# Shaping a minibinder against a HEPN domain protein

The target is a HEPN domain-containing protein from Prolixibacteraceae, or possibly one domain of it: MANWTKYMDEADSYAKAAVGSYKKEKLGSLVVYNVLSMAVENYLTALCVSTGELPEHSGITSMLRQVGKKMEIPEEFLVEARFLNRFMNFCSLEVLETLEPTREELSRMLDFTNALKEYCNAALVEEESV

The starting design is a minibinder of 65 residues: SLMFYMQKAYKHAKKVILITSLLEYIEKYGDPEDEDVAKLYTLLTGALPRNTKGLKEAIEAIKAQ

Co-folded model of the target and the binder:
């Protein structure tokens, strides 16, 4: 059993919930952002684990750079990860004033989440099924 | 290593703090009769670790900052 599978399963669940919350507009934009961010983190954790190297740091750009040492990662992923990081609210325990993403910015982040999902499926799931 | 173990405990603590904050938000502002809100609540509740070594201590350390 591959040790990255649980991270993929969790990421898929968070991604689905984020898309649903975004489309229905029933919860605030920061809820959508944090749920999609958990999806991205889990996809990147799955990639890190798949290379045999645990994440050295908990940041999405750090994990993406770590994976990039072992795998070819699309250049736009780093661009999109930096964009997503502009809204991170985990720099302190107080959830004070944070940038609140617009619906257009959330849509961009969800597109990135989906692109990352597709990359993980191609790199991990399809390779395992061989 | 001990450093890797401490980093793992802190990562888990930050995740618990985030998930708890989201659950509190949903309890306060979410429509509990909305199926998608209820599904998200269930998903987040199921994601909380329960018996992780060092987790409670890590949570307290983060909150004390």
């Amino acid at each position: 059993m591959a040790n990255w599978t649980k991270y993929m399963d969790e990421a898929d669940s968070y991604a689905k919930a984020a898309v649903g919350s975004y489309k229905k507009e029933k919860l605030g934009s920061l809820v959508v952002y944090n749920v999609l961010s958990m999806a991205v983190e889990n996809y990147l954790t799955a990639l890190c684990v798949s290379t045999g190297e645990l994440p050295e740091h908990s940041g999405i750009t750090s994990m993406l750079r770590q994976v990039g040492k072992k795998m070819e990662i699309p250049e736009e992923f780093l661009v999109e990860a930096r964009f997503l990081n502009r809204f991170m609210n985990f720099c302190s325990l107080e959830v004070l004033e944070t940038l609140e993403p617009t619906r257009e910015e959330l849509s961009r982040m969800l597109d990135f989440t989906n692109a990352l999902k597709e990359y993980c499926n191609a790199a991990l799931v399809e390779e395992e099924s061989v | 290593s001990l450093m890797f173990y401490m980093q793992k405990a802190y990562k888990h603590a930050k995740k618990v703090i985030l998930i708890t904050s989201l659950l509190e938000y949903i309890e306060k502002y979410g429509d509990p009769e909305d199926e998608d809100v209820a599904k998200l609540y269930t998903l987040l509740t199921g994601a909380l670790p329960r018996n992780t070594k060092g987790l409670k201590e890590a949570i307290e350390a983060i909150k004390a900052q």

The site on the target is mostly helical. Tyr14, Ala17, Val31, Val35 and Met38 offer a largely nonpolar surface, accompanied by polar Ser13 and Asn34 and charged Glu10, Lys16, Lys24 and Glu41. Target loops add Lys26 to Gly28, Pro55 to Ser58, Leu93 and Glu94. The binder faces this site with two helices and the loop between them.

Every structure and outcome here comes from computer prediction, with nothing measured in a laboratory. Each variant is built from and compared with the template, the best design so far, and its mutations are carried forward only if it ranks higher.

## The margins of the binder's helices

Is there any binding benefit from Ala47Pro? None: it is a predicted liability. In the template, Ala47 on the binder's second helix only grazes target Tyr14, and with proline there the binder cannot be placed confidently on the target. Proline lacks the backbone hydrogen that helps hold a helix together, so a distorted backbone is a likelier cause than the loss of so faint a contact.

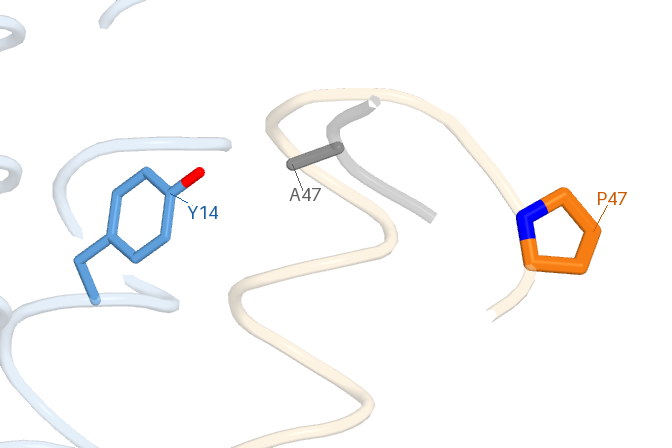
Ala47Pro near target Tyr14, with the variant laid onto the template's pose, the old side chain gray, the new one orange and the target residue blue. Here and below, any dashes link polar atoms that lie close in one sampled model; the description keeps to bonds found in a majority of the models.

What verdict describes the predicted effect of Ile17Ala on binding? Decline. Ile17, on the first helix, has no steady contact with the target, yet the alanine variant has no reliable bound arrangement. The contacts do not explain this, though the larger side chain may support the binder's own fold.

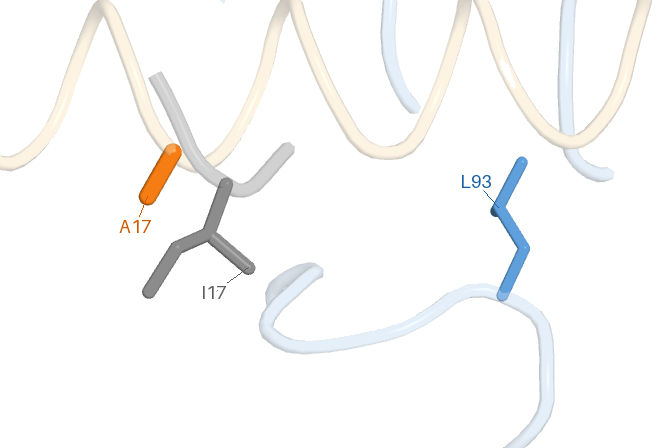
Ile17Ala, shown with target Leu93.

Do Lys11Glu and Lys14Ala together make binding tighter, looser or the same? Much tighter, by prediction, and this variant becomes the template. Both positions lie on the first helix. Lys11 only brushes target Ser58, whereas Glu11 rests against target His57 and forms hydrogen bonds with it and with the backbone of Ser58. Position 14 has no steady target contact before or after.

The binder also shifts. Its Lys15 and Asp31 gain salt bridges to target Glu41 and Lys26, respectively, and its Tyr25 reaches target Leu27. Packing is lost between binder Leu18 and target Phe90, and between binder Asp36 and target Lys24. Glutamate's side chain can accept hydrogen bonds where lysine's cannot, which plausibly suits this target loop, but the credit belongs to the pair because neither mutation is tried alone.

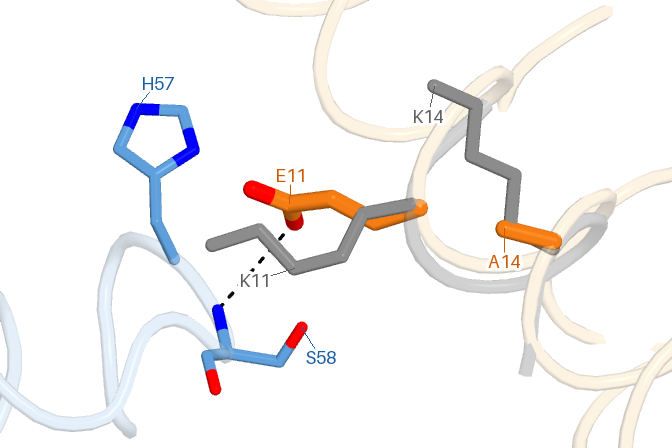
Lys11Glu and Lys14Ala with target His57 and Ser58, the old binder laid onto the new pose.

## The nonpolar surface and its charged borders

Is it true that Leu40Phe would impair recognition of the target? True, and the predicted loss is large. Leu40, on the second helix, nestles against target Tyr14 and Val35, while the phenylalanine variant finds no convincing fit. Both side chains are hydrophobic, so the trouble is probably shape: a broad, rigid ring may not go where leucine does.

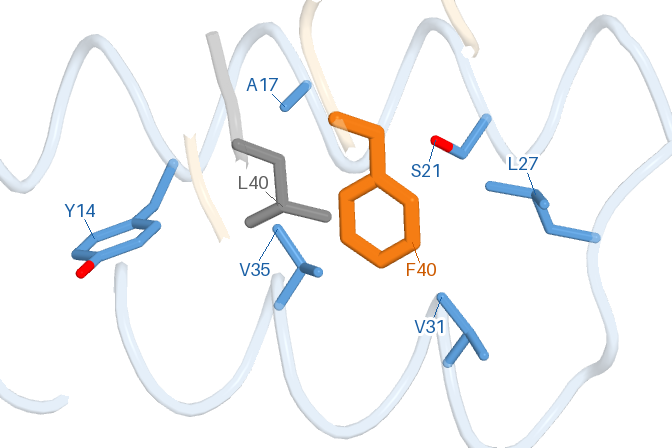
Leu40Phe among target Tyr14, Ala17, Ser21, Leu27, Val31 and Val35.

Does Val37Met with Arg50Tyr improve binding? No, predicted binding is far worse. These residues lie toward opposite ends of the second helix, where Val37 touches target Leu27 and Arg50 forms a salt bridge with target Glu10. With both replaced, the binder's placement becomes uncertain. Tyrosine cannot supply the positive charge, and methionine may be too long for valine's space, so either or both could be responsible.

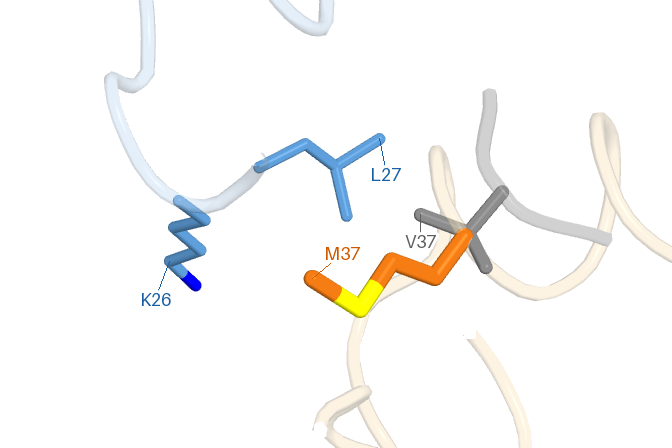
Val37Met beside target Lys26 and Leu27.

## Around the connecting loop

Does binding gain anything from Tyr25Met with Asp34Arg? Nothing: the pair is a severe predicted liability. Tyr25, on the first helix, lies against target Leu27 and Val31 and forms a hydrogen bond with the backbone of target Gly28. Asp34, in the binder's loop, makes salt bridges with target Lys24 and Lys26. The variant yields no trustworthy complex. Methionine lacks tyrosine's ring and hydroxyl, and arginine would bring positive charge toward the lysines, but these likely costs cannot be separated.

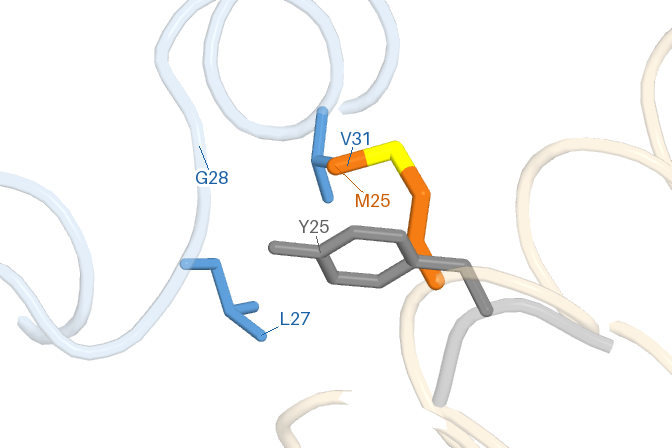
Tyr25Met with target Leu27, Gly28 and Val31, the variant laid onto the template's pose.

What is expected for binding with Asp34Gln alone? Decline. Glutamine still touches target Lys26, but its neutral amide cannot keep the loop residue's salt bridges. Binder Asp31 also loses its bridge to Lys26, binder Tyr25 leaves target Leu27, and binder Leu40 trades target Tyr14 for Ala17. This suggests that polarity is not enough at position 34, and that the target's lysines favor a negative charge.

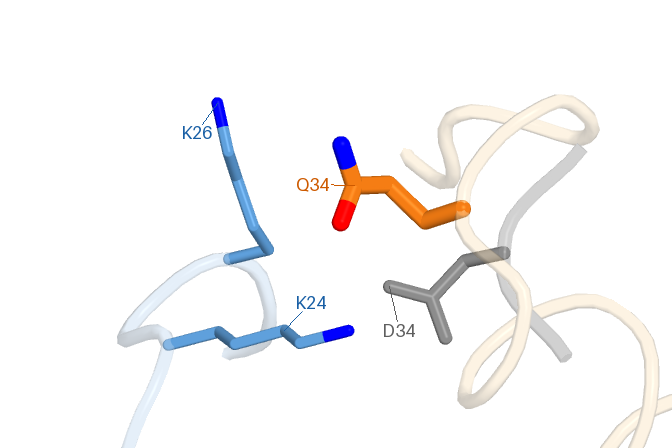
Asp34Gln beside target Lys24 and Lys26.

## The Tyr14 helix and the His57 loop of the target

What is the verdict on Lys8Asn with Leu43Val: tighter, looser or the same? Far looser, as modelled. Lys8, on the first helix, only skims target Pro55, Glu56 and His57, while Leu43, on the second, sits against target Ser13 and Tyr14. No dependable bound structure emerges for the variant. Valine is shorter than leucine and less comfortable in a helix, which could explain the loss, although the asparagine may contribute too.

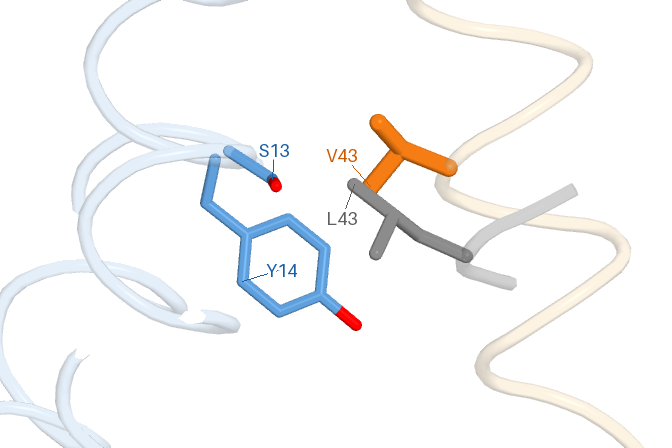
Leu43Val next to target Ser13 and Tyr14.

Would Arg50Pro impair recognition? Yes, it is predicted to do so severely. Proline cannot reproduce the salt bridge from binder Arg50 to target Glu10, and the binder no longer has a well-defined position. Both variants that remove this arginine fare badly, consistent with a useful charge pair. Neither isolates the charge, however, since the earlier one carries another mutation and proline may also disturb the second helix.

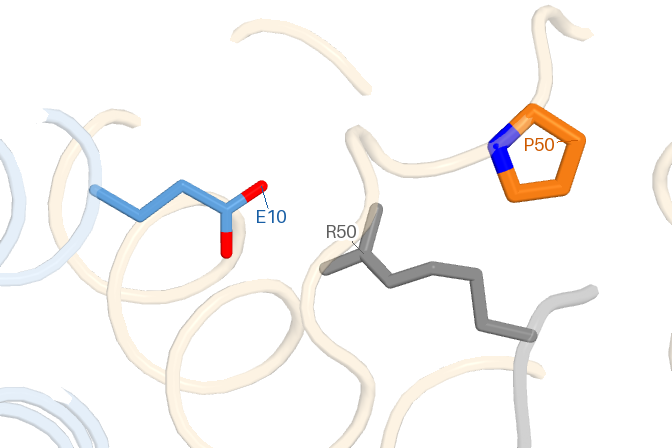
Arg50Pro near target Glu10, the variant laid onto the template's pose.

Does Gln7Glu improve binding? No, it is computed to be roughly neutral, so the template keeps Gln7. At this position on the first helix, either side chain leans on target His57. The two are nearly the same shape, which suggests that the contact depends little on charge.

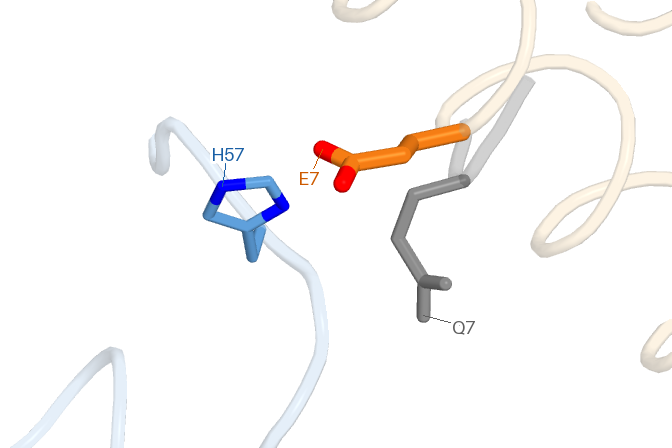
Gln7Glu beside target His57.

## The middle of the interface

Is there any binding benefit from Ile26Leu? Yes, a large predicted benefit, and this variant becomes the template. Ile26, late in the first helix, has no steady target contact, but Leu26 reaches target Leu27. Binder Leu40 also gains target Ala17, while binder Tyr25 loses its contact with Leu27 and binder Asp31 its salt bridge to target Lys26. Leucine has the same atoms as isoleucine but branches farther from the backbone, which may both suit the helix and put nonpolar bulk within reach of the target.

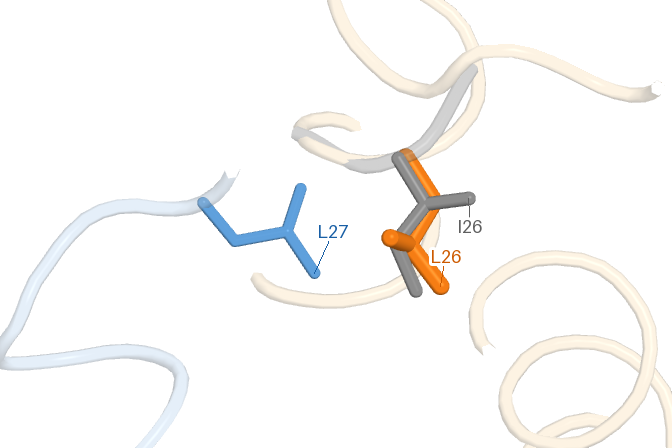
Ile26Leu, shown with target Leu27.

Which word sums up predicted binding after Leu44Asn? Decline, and a steep one. Leu44, on the second helix, presses against target Met38, whereas the asparagine variant cannot be positioned with confidence. A polar amide is probably a poor partner for methionine, because burying it sacrifices hydrogen bonds to water with little in return.

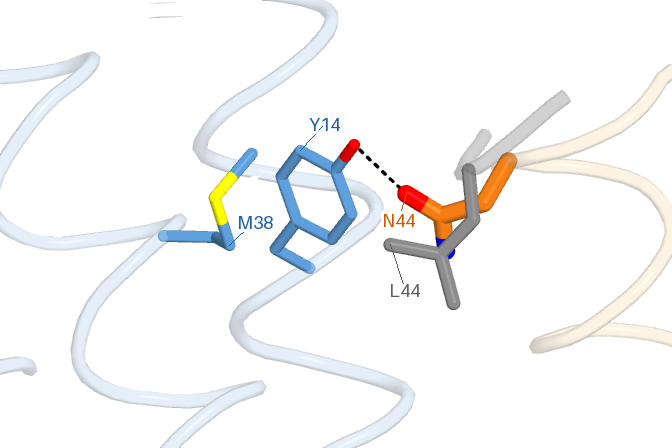
Leu44Asn near target Tyr14 and Met38.

Is binding tighter, looser or unchanged with Asp36Pro? Much looser, the prediction says. Near the start of the second helix, Asp36 contacts target Ala17 and Gly20 and forms a salt bridge with target Lys24. Proline touches target Gly20, Ser21 and Lys24 but has no charge to offer, and farther away binder Glu11 loses its hydrogen bond to target His57. As at position 34, simply touching a lysine seems a poor substitute for pairing with its charge.

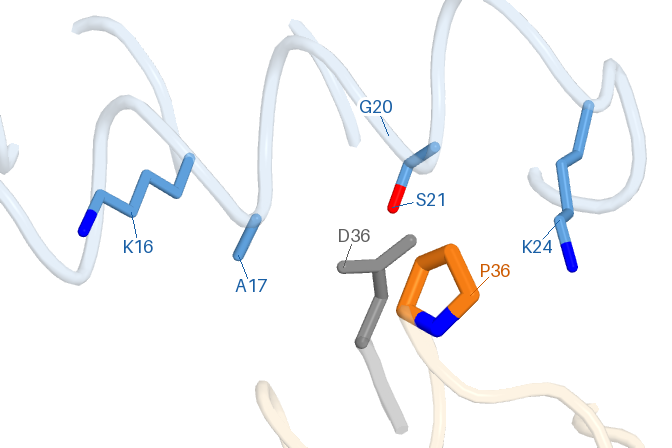
Asp36Pro among target Lys16, Ala17, Gly20, Ser21 and Lys24.

Is it fair to say that Leu18Phe would impair recognition? It is, and the expected impairment is large. Leu18, on the first helix, fits against target Asn34 and Met38. Phenylalanine gives up both and meets target Phe90 instead. The ring may be too bulky for leucine's place, and an aromatic neighbor apparently does not make up the difference.

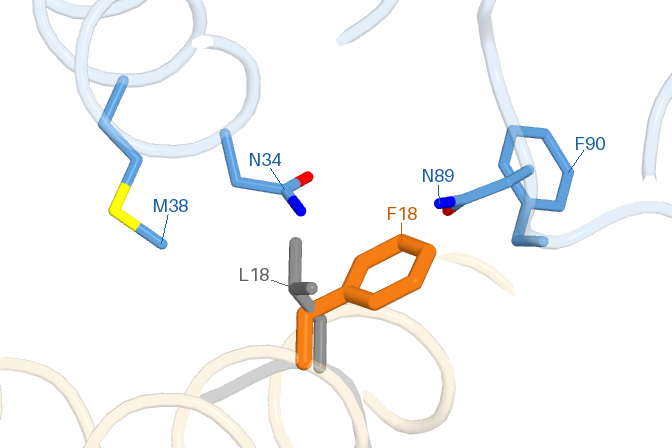
Leu18Phe with target Asn34, Met38, Asn89 and Phe90.

## The flanks at target Glu56 and Ser13

Does Lys8Gly with Leu43Met improve binding? No, it makes modelled binding far worse. In the current template, binder Lys8 forms a hydrogen bond with the backbone of target Glu56, while glycine makes no steady contact. Met43 keeps leucine's contacts with target Ser13 and Tyr14, and binder Asp31 regains its salt bridge to target Lys26. The lost hydrogen bond and glycine's tendency to loosen a helix are plausible causes, but a poorer fit by methionine cannot be excluded.

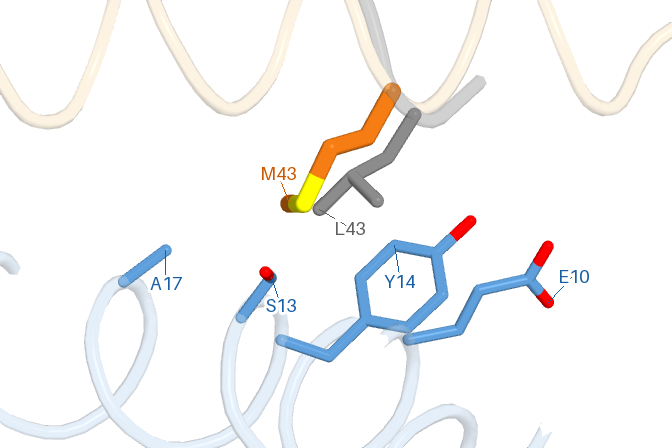
Leu43Met among target Glu10, Ser13, Tyr14 and Ala17.

Does Lys39Arg bring any binding benefit? Yes, a predicted benefit, and the mutation joins the template. Lys39, on the second helix, touches target Ser13 and sits near the like charge of target Lys16. Arginine keeps both relationships and also packs against Lys16, while binder Tyr25 recovers its contact with target Leu27. Since the like charges remain close, the gain may come from the added contact surface of arginine's longer, flat-ended side chain.

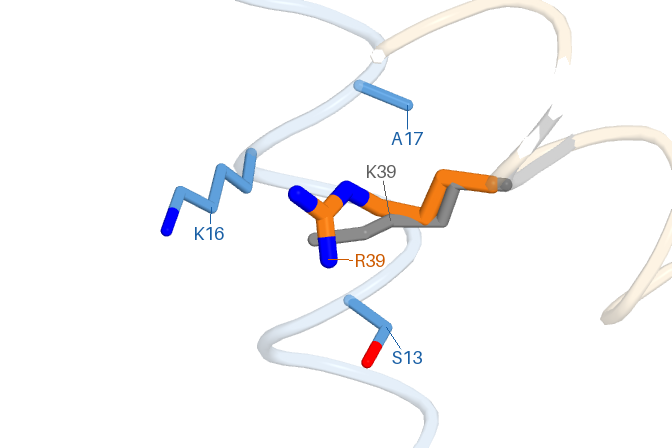
Lys39Arg beside target Ser13, Lys16 and Ala17.

## The whole interface

The best design carries Lys11Glu, Lys14Ala, Ile26Leu and Lys39Arg. It ranks far above the start and has a confidently predicted interface.

Its sequence is: SLMFYMQKAYEHAAKVILITSLLEYLEKYGDPEDEDVARLYTLLTGALPRNTKGLKEAIEAIKAQ

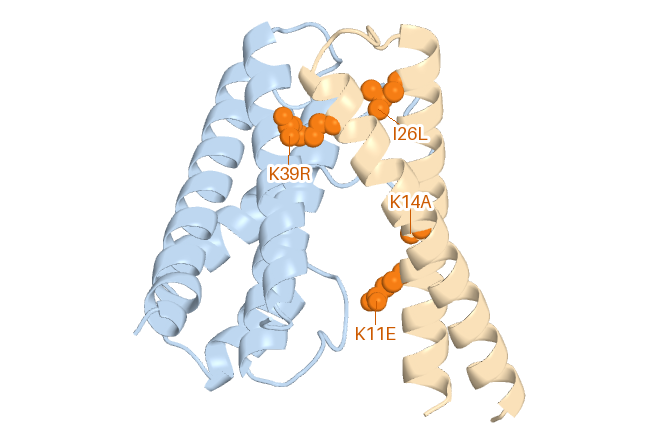
The whole final complex, with the target pale blue, the binder pale orange and the side chains that differ from the start as orange spheres.

What does this target want from a binder? In the middle, the predictions favor leucines: binder Leu18 against target Asn34 and Met38, Leu22 against Val31, Leu26 against Leu27, Leu40 against Ala17 and Val35, Leu43 against Ser13 and Tyr14, and Leu44 against Met38. Binder Tyr25 adds both packing and a hydrogen bond to the target's backbone.

Around that surface, they favor complementary polar groups. Acidic binder residues at 34 and 36 meet target Lys24, while binder Lys15 and Arg50 pair with target Glu41 and Glu10. Binder Glu11, favored together with Ala14, forms hydrogen bonds with target His57 and Ser58. Arginine is preferred to lysine at binder position 39, and position 7 accepts glutamine or glutamate.

The predictions argue against phenylalanine at binder positions 18 and 40, asparagine at 44, removing the negative charge at 34, trimming Ile17 to alanine, and proline at 36, 47 or 50. The substitutions at 8, 25, 37 and 43 also call for caution, though they are seen only in pairs and their separate costs remain unknown.